The target is a bacterial pentapeptide repeat protein, a member of a family built from tandem five-residue motifs. The site in question consists mostly of loops, with a short helical stretch at one edge.

Target sequence: MINLRRTALSIILLSSVTSAGFAAAAYNPDQLAEFNRMNVCFGCDLSGATLSGNHSNAVLNSTNLTGSRGMGTFSASNFSGSNLSSANWSESNLSYSQLSYIPLIKTNFTSADLSYTNFEGSNTNDAIFDGANLYGSNISQQQLDNAASYCWATLPNGVKKNC

The starting design, a 77-residue minibinder: QKRKKDEKFYALVADYLEERAEPLSSSKKGPITRENNIQNAKQVIRALKYRLSEKDVSPESKKELKKLIKMGEKLVQ

Folding the sequences together gives this model.
Amino acid sequence: MINLRRTALSIILLSSVTSAGFAAAAYNPDQLAEFNRMNVCFGCDLSGATLSGNHSNAVLNSTNLTGSRGMGTFSASNFSGSNLSSANWSESNLSYSQLSYIPLIKTNFTSADLSYTNFEGSNTNDAIFDGANLYGSNISQQQLDNAASYCWATLPNGVKKNC
Amino acid sequence: QKRKKDEKFYALVADYLEERAEPLSSSKKGPITRENNIQNAKQVIRALKYRLSEKDVSPESKKELKKLIKMGEKLVQ
Repeated sequence: MINLRRTALSIILLSSVTSAGFAAAAYNPDQLAEFNRMNVCFGCDLSGATLSGNHSNAVLNSTNLTGSRGMGTFSASNFSGSNLSSANWSESNLSYSQLSYIPLIKTNFTSADLSYTNFEGSNTNDAIFDGANLYGSNISQQQLDNAASYCWATLPNGVKKNC
Repeated sequence: QKRKKDEKFYALVADYLEERAEPLSSSKKGPITRENNIQNAKQVIRALKYRLSEKDVSPESKKELKKLIKMGEKLVQ
């Protein structure tokens, strides 16, 4: 059985490879359209979707965001019960967001603004925090130790990590 | 089916609103503010009102949406 590891493709953009069997992960396009319109998605499948623009105060509770791309602002957003594993949220604004008790496995937060963000209980294994702003967040040292890298991050106390 | 998907949505919204209606737990290190919670809840209320205004909303769905809207409005007062 041949599996693609990519989950960033929409159903429309991903063709099955015949007989060899690709498992396609694809977001729900109606749910993405509603999210872009209303800034609210409960229990949605947005896996592999690109979320861009101004989404301050978004409500993404219980939403599958695996392999997604986040671009723009998501300040003060709620991700409780979601999954951001393998997602690329580099350079996004996630300040003041709720990211507690969720998988952040292999999530790319390079240069993201994560100031004042709640990380309590989240799984940061192999996440990338390089250059991220973590000022005022409650990310623990254990969570940083579990990350793949946090070079040049601004730590919760405002000190930059030197590499 | 659409009705089962609607039931899941209503349950998740209810869970969200009930969680926000309880006194702030002793979340020991949550930097989220009360104002941010109110703004997020206002987004949810707006989304529920939009769904209520859509065509072909069943009487059962209207009842659930109105209930959830009322819960949300009580929360943000």

Whatever is said here about structure or binding rests on computation, not on experiment.

At the start, the binder's first helix lay against the target's Phe42. Its second helix ran from the target's Ala76 and Asn57, past Val59 and Val40, to the helical Met38, Arg37 and Glu34. The binder's connecting loop reached target residues Gln98 and Asn118.

The first variant was F9L/N36H/R51Y. Binder Phe9 had touched target Phe42, Asn36 had touched Ala76, and Arg51 had formed a salt bridge with Glu34. Computed binding fell sharply. Leu9 still met Phe42 and His36 added target Tyr96, but Tyr51 only grazed Glu34 and Val40. Losing an aromatic ring or the charge pair may have mattered, though no swap could be blamed individually.

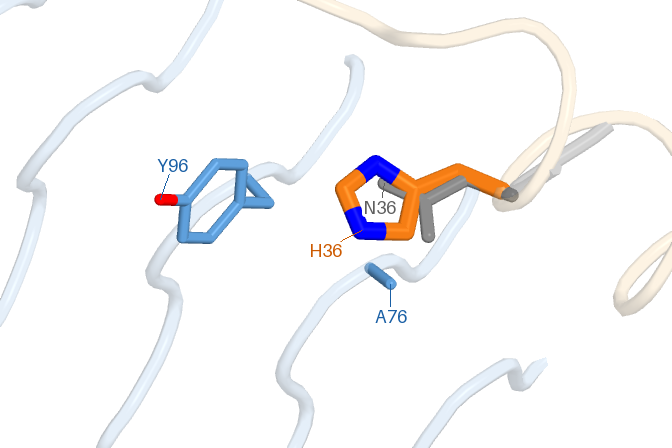
N36H beside target Ala76 and Tyr96, with the old side chain gray, the new one orange and target residues blue. Only one of the repeated predictions is pictured each time, with dashes for its possible hydrogen bonds; the discussion ignores those that don't recur across predictions.

V44Q changed a second-helix valine that nestled among the target's Val40, Phe42 and Val59. It was predicted to bind far worse, and no reliable placement emerged. A longer, polar side chain probably suited this greasy patch poorly.

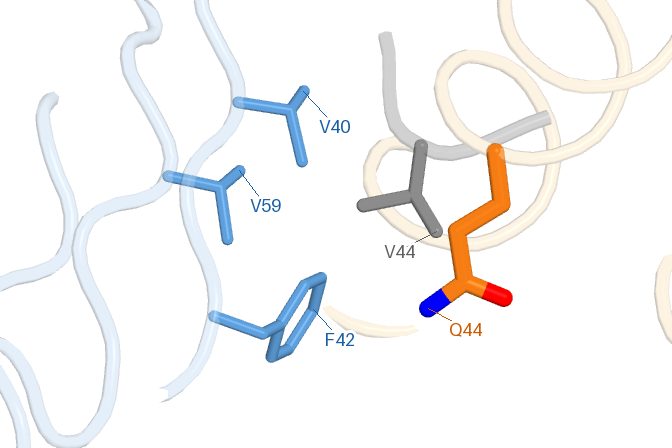
V44Q laid onto the earlier design's pose, with target Val40, Phe42 and Val59.

In P31H/A47V/Y50M, the binder's Pro31 had contacted target Asn118, Ala47 had contacted Met38 and Val40, and Tyr50 had contacted Arg37 and Met38. Computed binding hardly moved, and the starting design stayed. His31 found no stable partner, Val47 kept both neighbors, and Met50 retained only Met38.

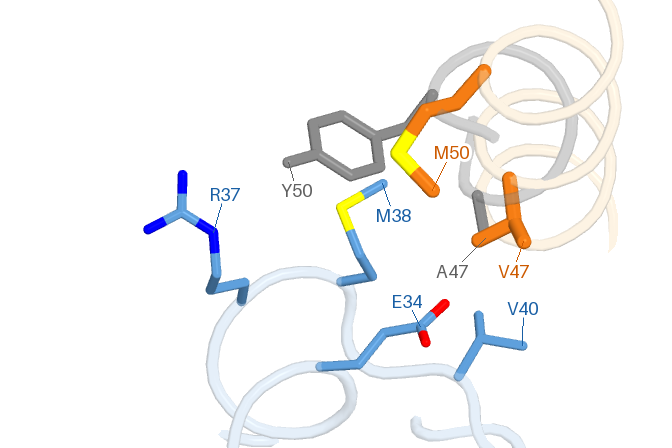
A47V and Y50M with target Glu34, Arg37, Met38 and Val40.

Y16N replaced a first-helix tyrosine resting on the target's Phe42. This variant scored far below the starting design and could not be placed with confidence. Small, polar asparagine presumably could not cover Phe42 as a ring did.

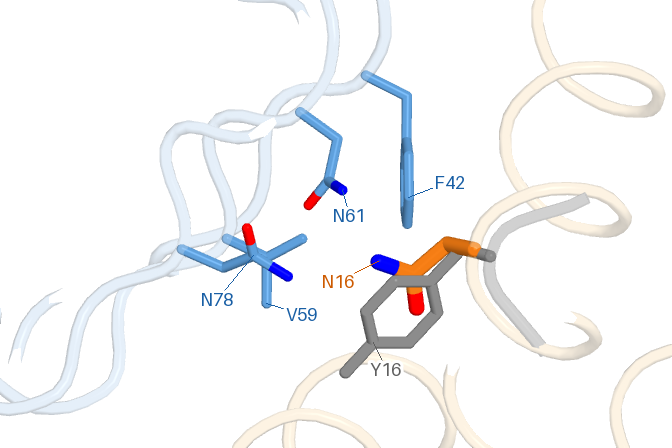
Y16N with target Phe42, Val59, Asn61 and Asn78.

Y16W gave that same Phe42 contact a larger ring system. The swap was predicted to impair binding. Yet Trp16 kept Phe42, reached target Val59 and hydrogen-bonded to Asn61, so the contacts did not explain the loss.

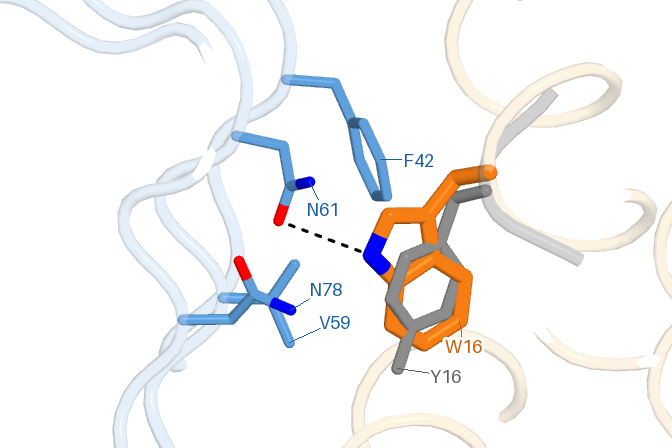
Y16W with target Phe42, Val59, Asn61 and Asn78.

Binder Phe9, another neighbor of target Phe42, was changed alone in F9Q. Computed binding dropped steeply, leaving no dependable model of the complex. This suggested that Phe42 needed nonpolar company here too.

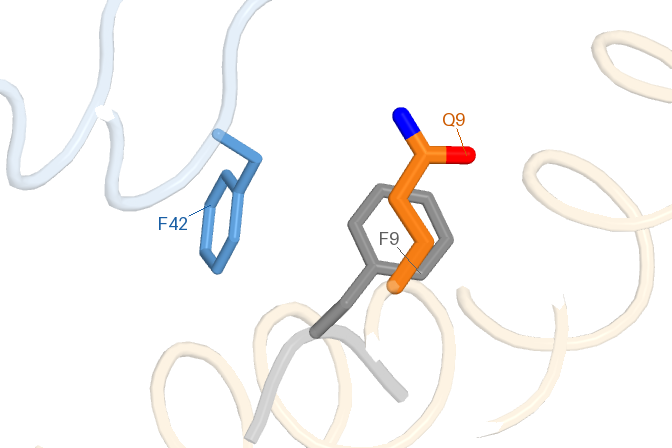
F9Q with target Phe42.

N40Q lengthened a second-helix residue that touched target Asn57 and Val59 and hydrogen-bonded to the backbone of Ala58 and Ala76. It was predicted to bind better and became the working design. Gln40 kept all but the Ala58 bond, while binder Tyr16 gained Val59 and binder Asn36 gained a hydrogen bond to Asn57. The extra methylene may have let neighboring side chains settle more favorably.

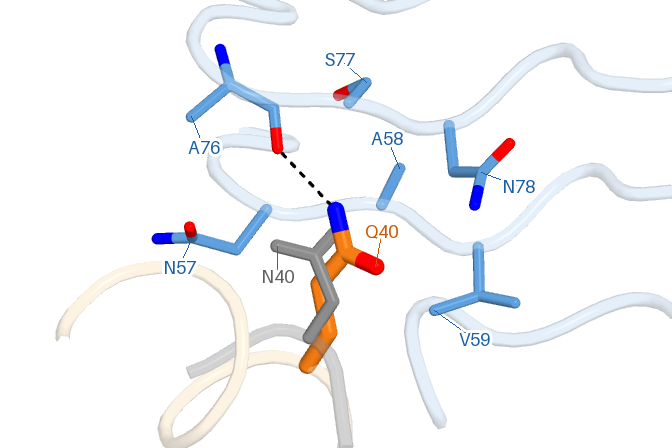
N40Q among target Asn57, Ala58, Val59, Ala76, Ser77 and Asn78.

Next came V13L/Q39L/R51D, at binder positions that had met target Phe42, Asn57 and Glu34, respectively. The variant scored far below the working design. Both leucines kept those partners, but binder Val44 lost Phe42, and Asp51 put a negative charge near Glu34, although binder Arg3 now paired with that glutamate. Disturbed packing and charge repulsion were both plausible causes.

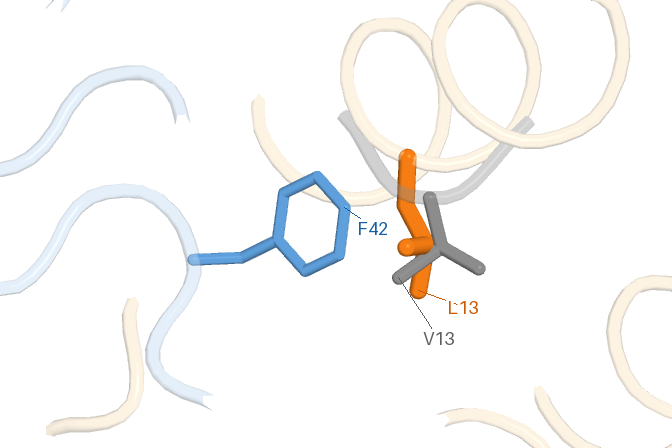
V13L with target Phe42.

G30A added a methyl group to a binder loop glycine that only brushed target Gln98 and Asn118. Predicted binding was essentially unchanged, and the swap was not kept. Ala30 made no lasting contact.

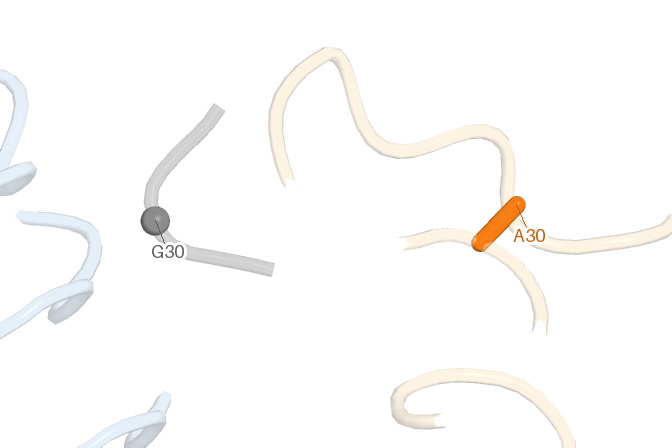
G30A, with the old binder laid onto the new pose and no target residue close enough to draw.

V44Y/R46I/Y50E altered the second helix. Val44 had sat against target Val40, Phe42 and Val59, while Arg46 and Tyr50 had touched Met38, the arginine also hydrogen-bonding to its backbone. The combination was predicted to impair binding severely, and its placement was uncertain. Tyrosine may have overfilled the valine's space, and isoleucine could not supply arginine's hydrogen bond, but the effects were not separable.

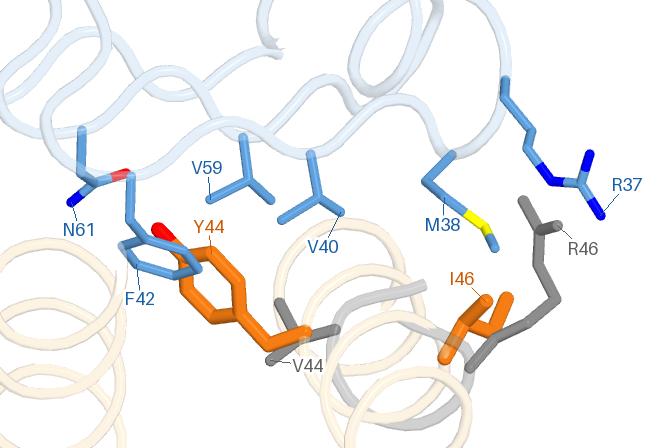
V44Y and R46I laid onto the earlier design's pose, with target Arg37, Met38, Val40, Phe42, Val59 and Asn61.

G30S returned to the glycine skimming target Gln98 and Asn118. It scored about level with the working design, which stayed in place. Ser30 found no steady partner, and binder Asn36 lost its bond to Asn57 at no evident cost.

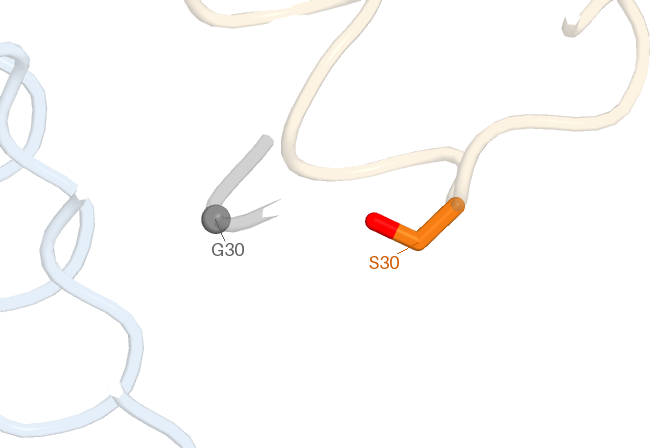
G30S, with the old binder laid onto the new pose and no target residue near enough to show.

V13L was then tried alone, enlarging a valine that touched target Phe42. Computed binding went down a long way. Leu13 still reached Phe42, but the binder shifted: its Leu12 lost Phe42 and Ser62, and its Val44 lost Phe42. Leucine probably pried the cluster apart, and this swap could have accounted for the earlier loss with V13L/Q39L/R51D.

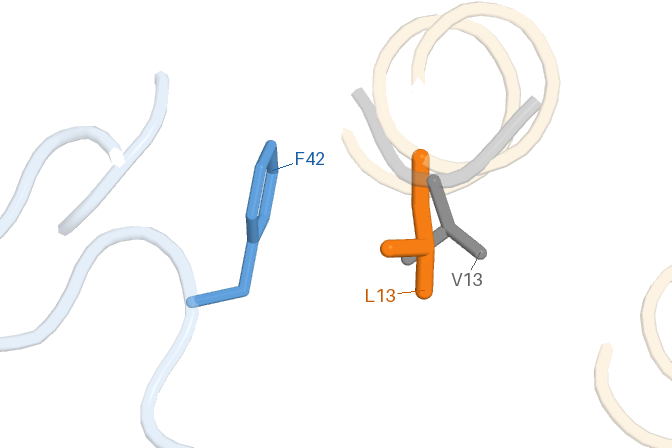
V13L with target Phe42, the old binder laid onto the new pose.

V13N put an amide at the same Phe42 contact. It too was predicted to bind far worse, with no trustworthy arrangement of the two chains. The position seemed to require both small size and nonpolar character.

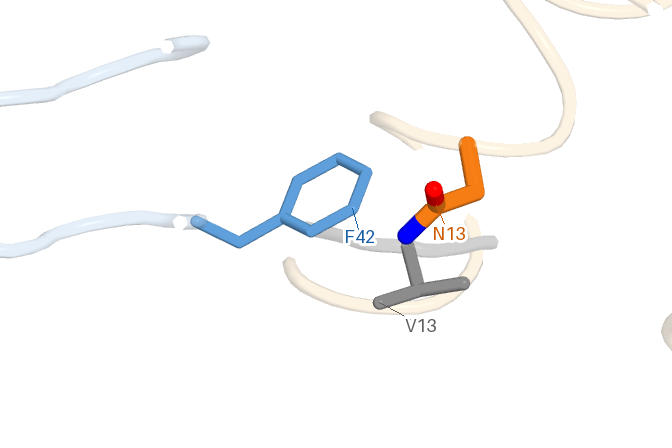
V13N laid onto the earlier design's pose, with target Phe42.

P31F/N36S/A47V followed. In the working design, Pro31 only skirted target Tyr96 and Tyr116, Asn36 touched Ala76 and bonded to Asn57, and Ala47 met Met38 and Val40. Computed binding went up, and all three swaps were carried forward. Phe31 lay against target Tyr116, Thr117, Asn118 and Asn138, with its backbone hydrogen-bonded to Gln98. Ser36 bonded to Asn57 and the Ala76 backbone, Val47 kept its partners, and binder Tyr50 drew away from Met38. The ring's broad footprint was a plausible contributor, but no variant isolated it.

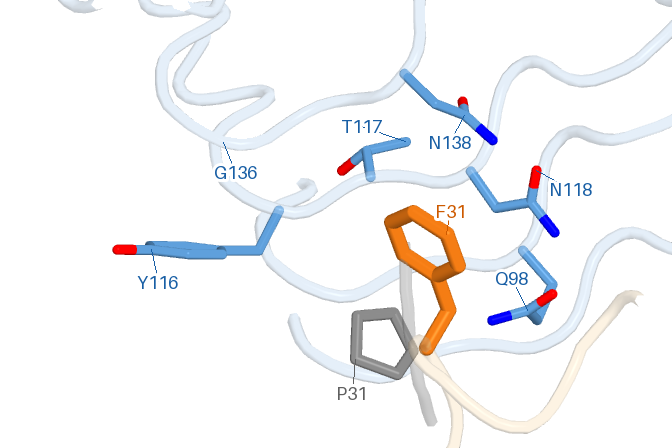
P31F with target Gln98, Tyr116, Thr117, Asn118, Gly136 and Asn138.

F31I/V44N/R51E changed that newly seated phenylalanine, the valine among target Val40, Phe42 and Val59, and the arginine paired with Glu34. The result scored far below the working design and yielded no credible complex. A lost ring, an amide in the greasy patch and a reversed charge could each have contributed.

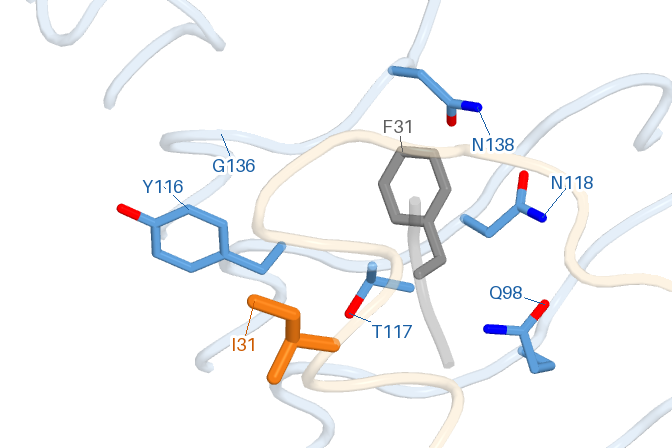
F31I laid onto the earlier design's pose, with target Gln98, Tyr116, Thr117, Asn118, Gly136 and Asn138.

Q39T shortened a binder side chain that leaned on target Asn57. Computed binding held steady, and the swap was not adopted. Thr39 kept the contact, although binder Ser36 lost its bond to the Ala76 backbone.

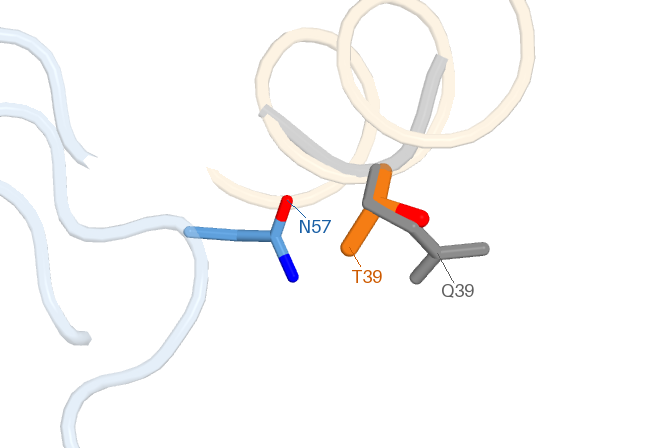
Q39T with target Asn57.

In Q1N/Y16F/Y50E, binder Gln1 had had no stable partner, Tyr16 had rested on target Phe42, and Tyr50 had just brushed Met38. The variant was predicted to bind about as well and was set aside. Asn1 stayed free, and Phe16 met Phe42 and Val59, suggesting that the tyrosine's hydroxyl was dispensable. Glu50 touched Met38 and paired with target Arg37, but it also sat near the like-charged Glu34, whose salt bridge to binder Arg51 disappeared.

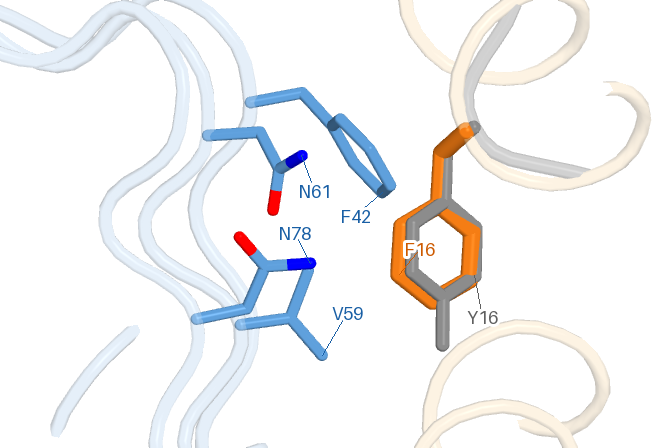
Y16F with target Phe42, Val59, Asn61 and Asn78.

T33S trimmed a binder loop residue that had no regular target contact. Predicted binding stayed much the same, so the working design stood. Ser33 likewise made no steady contact.

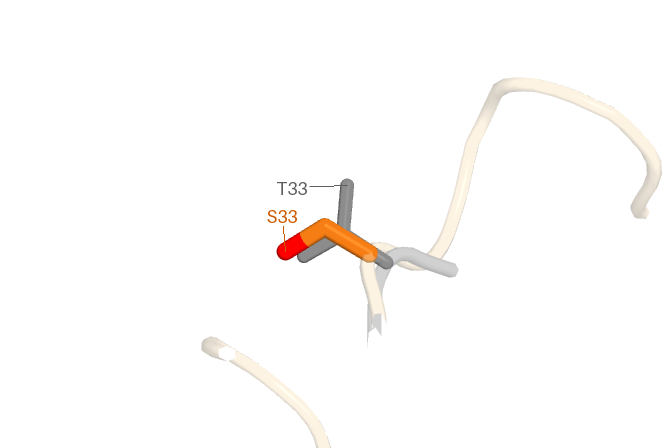
T33S, with no target residue close enough to draw.

Y50E on its own replaced the tyrosine at the fringe of target Met38. It scored about even with the working design and was not retained. Glu50 touched Met38 and formed a salt bridge with Arg37. The cost of stripping water from both charges may have offset their attraction.

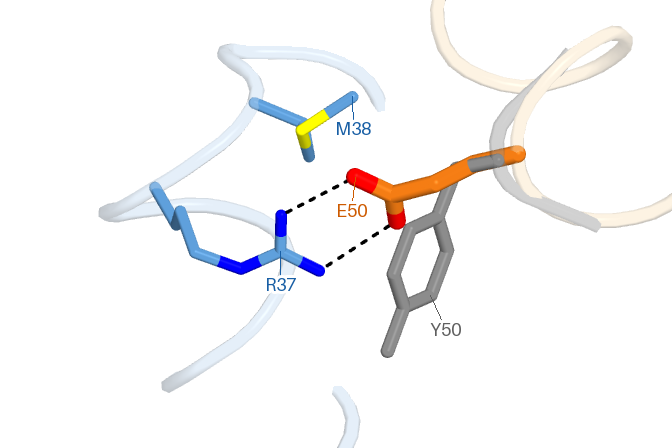
Y50E with target Arg37 and Met38.

The best design overall carried P31F/N36S/N40Q/A47V. It was predicted to bind far better than the start, with a confidently modelled interface.

Final sequence: QKRKKDEKFYALVADYLEERAEPLSSSKKGFITRESNIQQAKQVIRVLKYRLSEKDVSPESKKELKKLIKMGEKLVQ

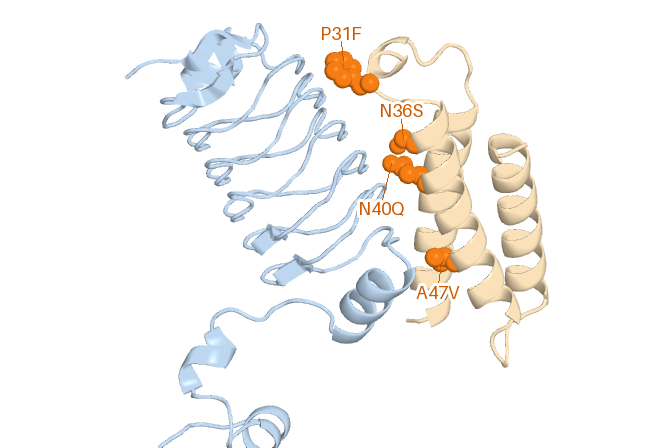
The final complex, with the target pale blue, the binder pale orange and side chains that differ from the start as orange spheres.

The predictions favored, above all, a close nonpolar fit around the target's Phe42 and neighboring Val40 and Val59. The binder supplied it with Phe9, Leu12, compact valines at 13 and 44, and a single aromatic ring at 16. Polar amides at 9, 13, 16 or 44 are best avoided, as is extra bulk such as Leu13 or Trp16, even where it adds contacts.

Along the target's Asn57 and Ala76, the models favored hydrogen-bonding side chains, most clearly glutamine at binder position 40. Ser36, Val47 against target Met38 and Val40, and Phe31 against the Tyr116 to Asn118 loop were favored as a set. Binder Arg46 and Arg51, facing Met38 and Glu34, are prudent to keep, although neither was tested alone and one variant lost the Glu34 salt bridge without a predicted penalty. Binder positions 30, 33, 39 and 50 tolerated the single swaps tried but offered no predicted gain.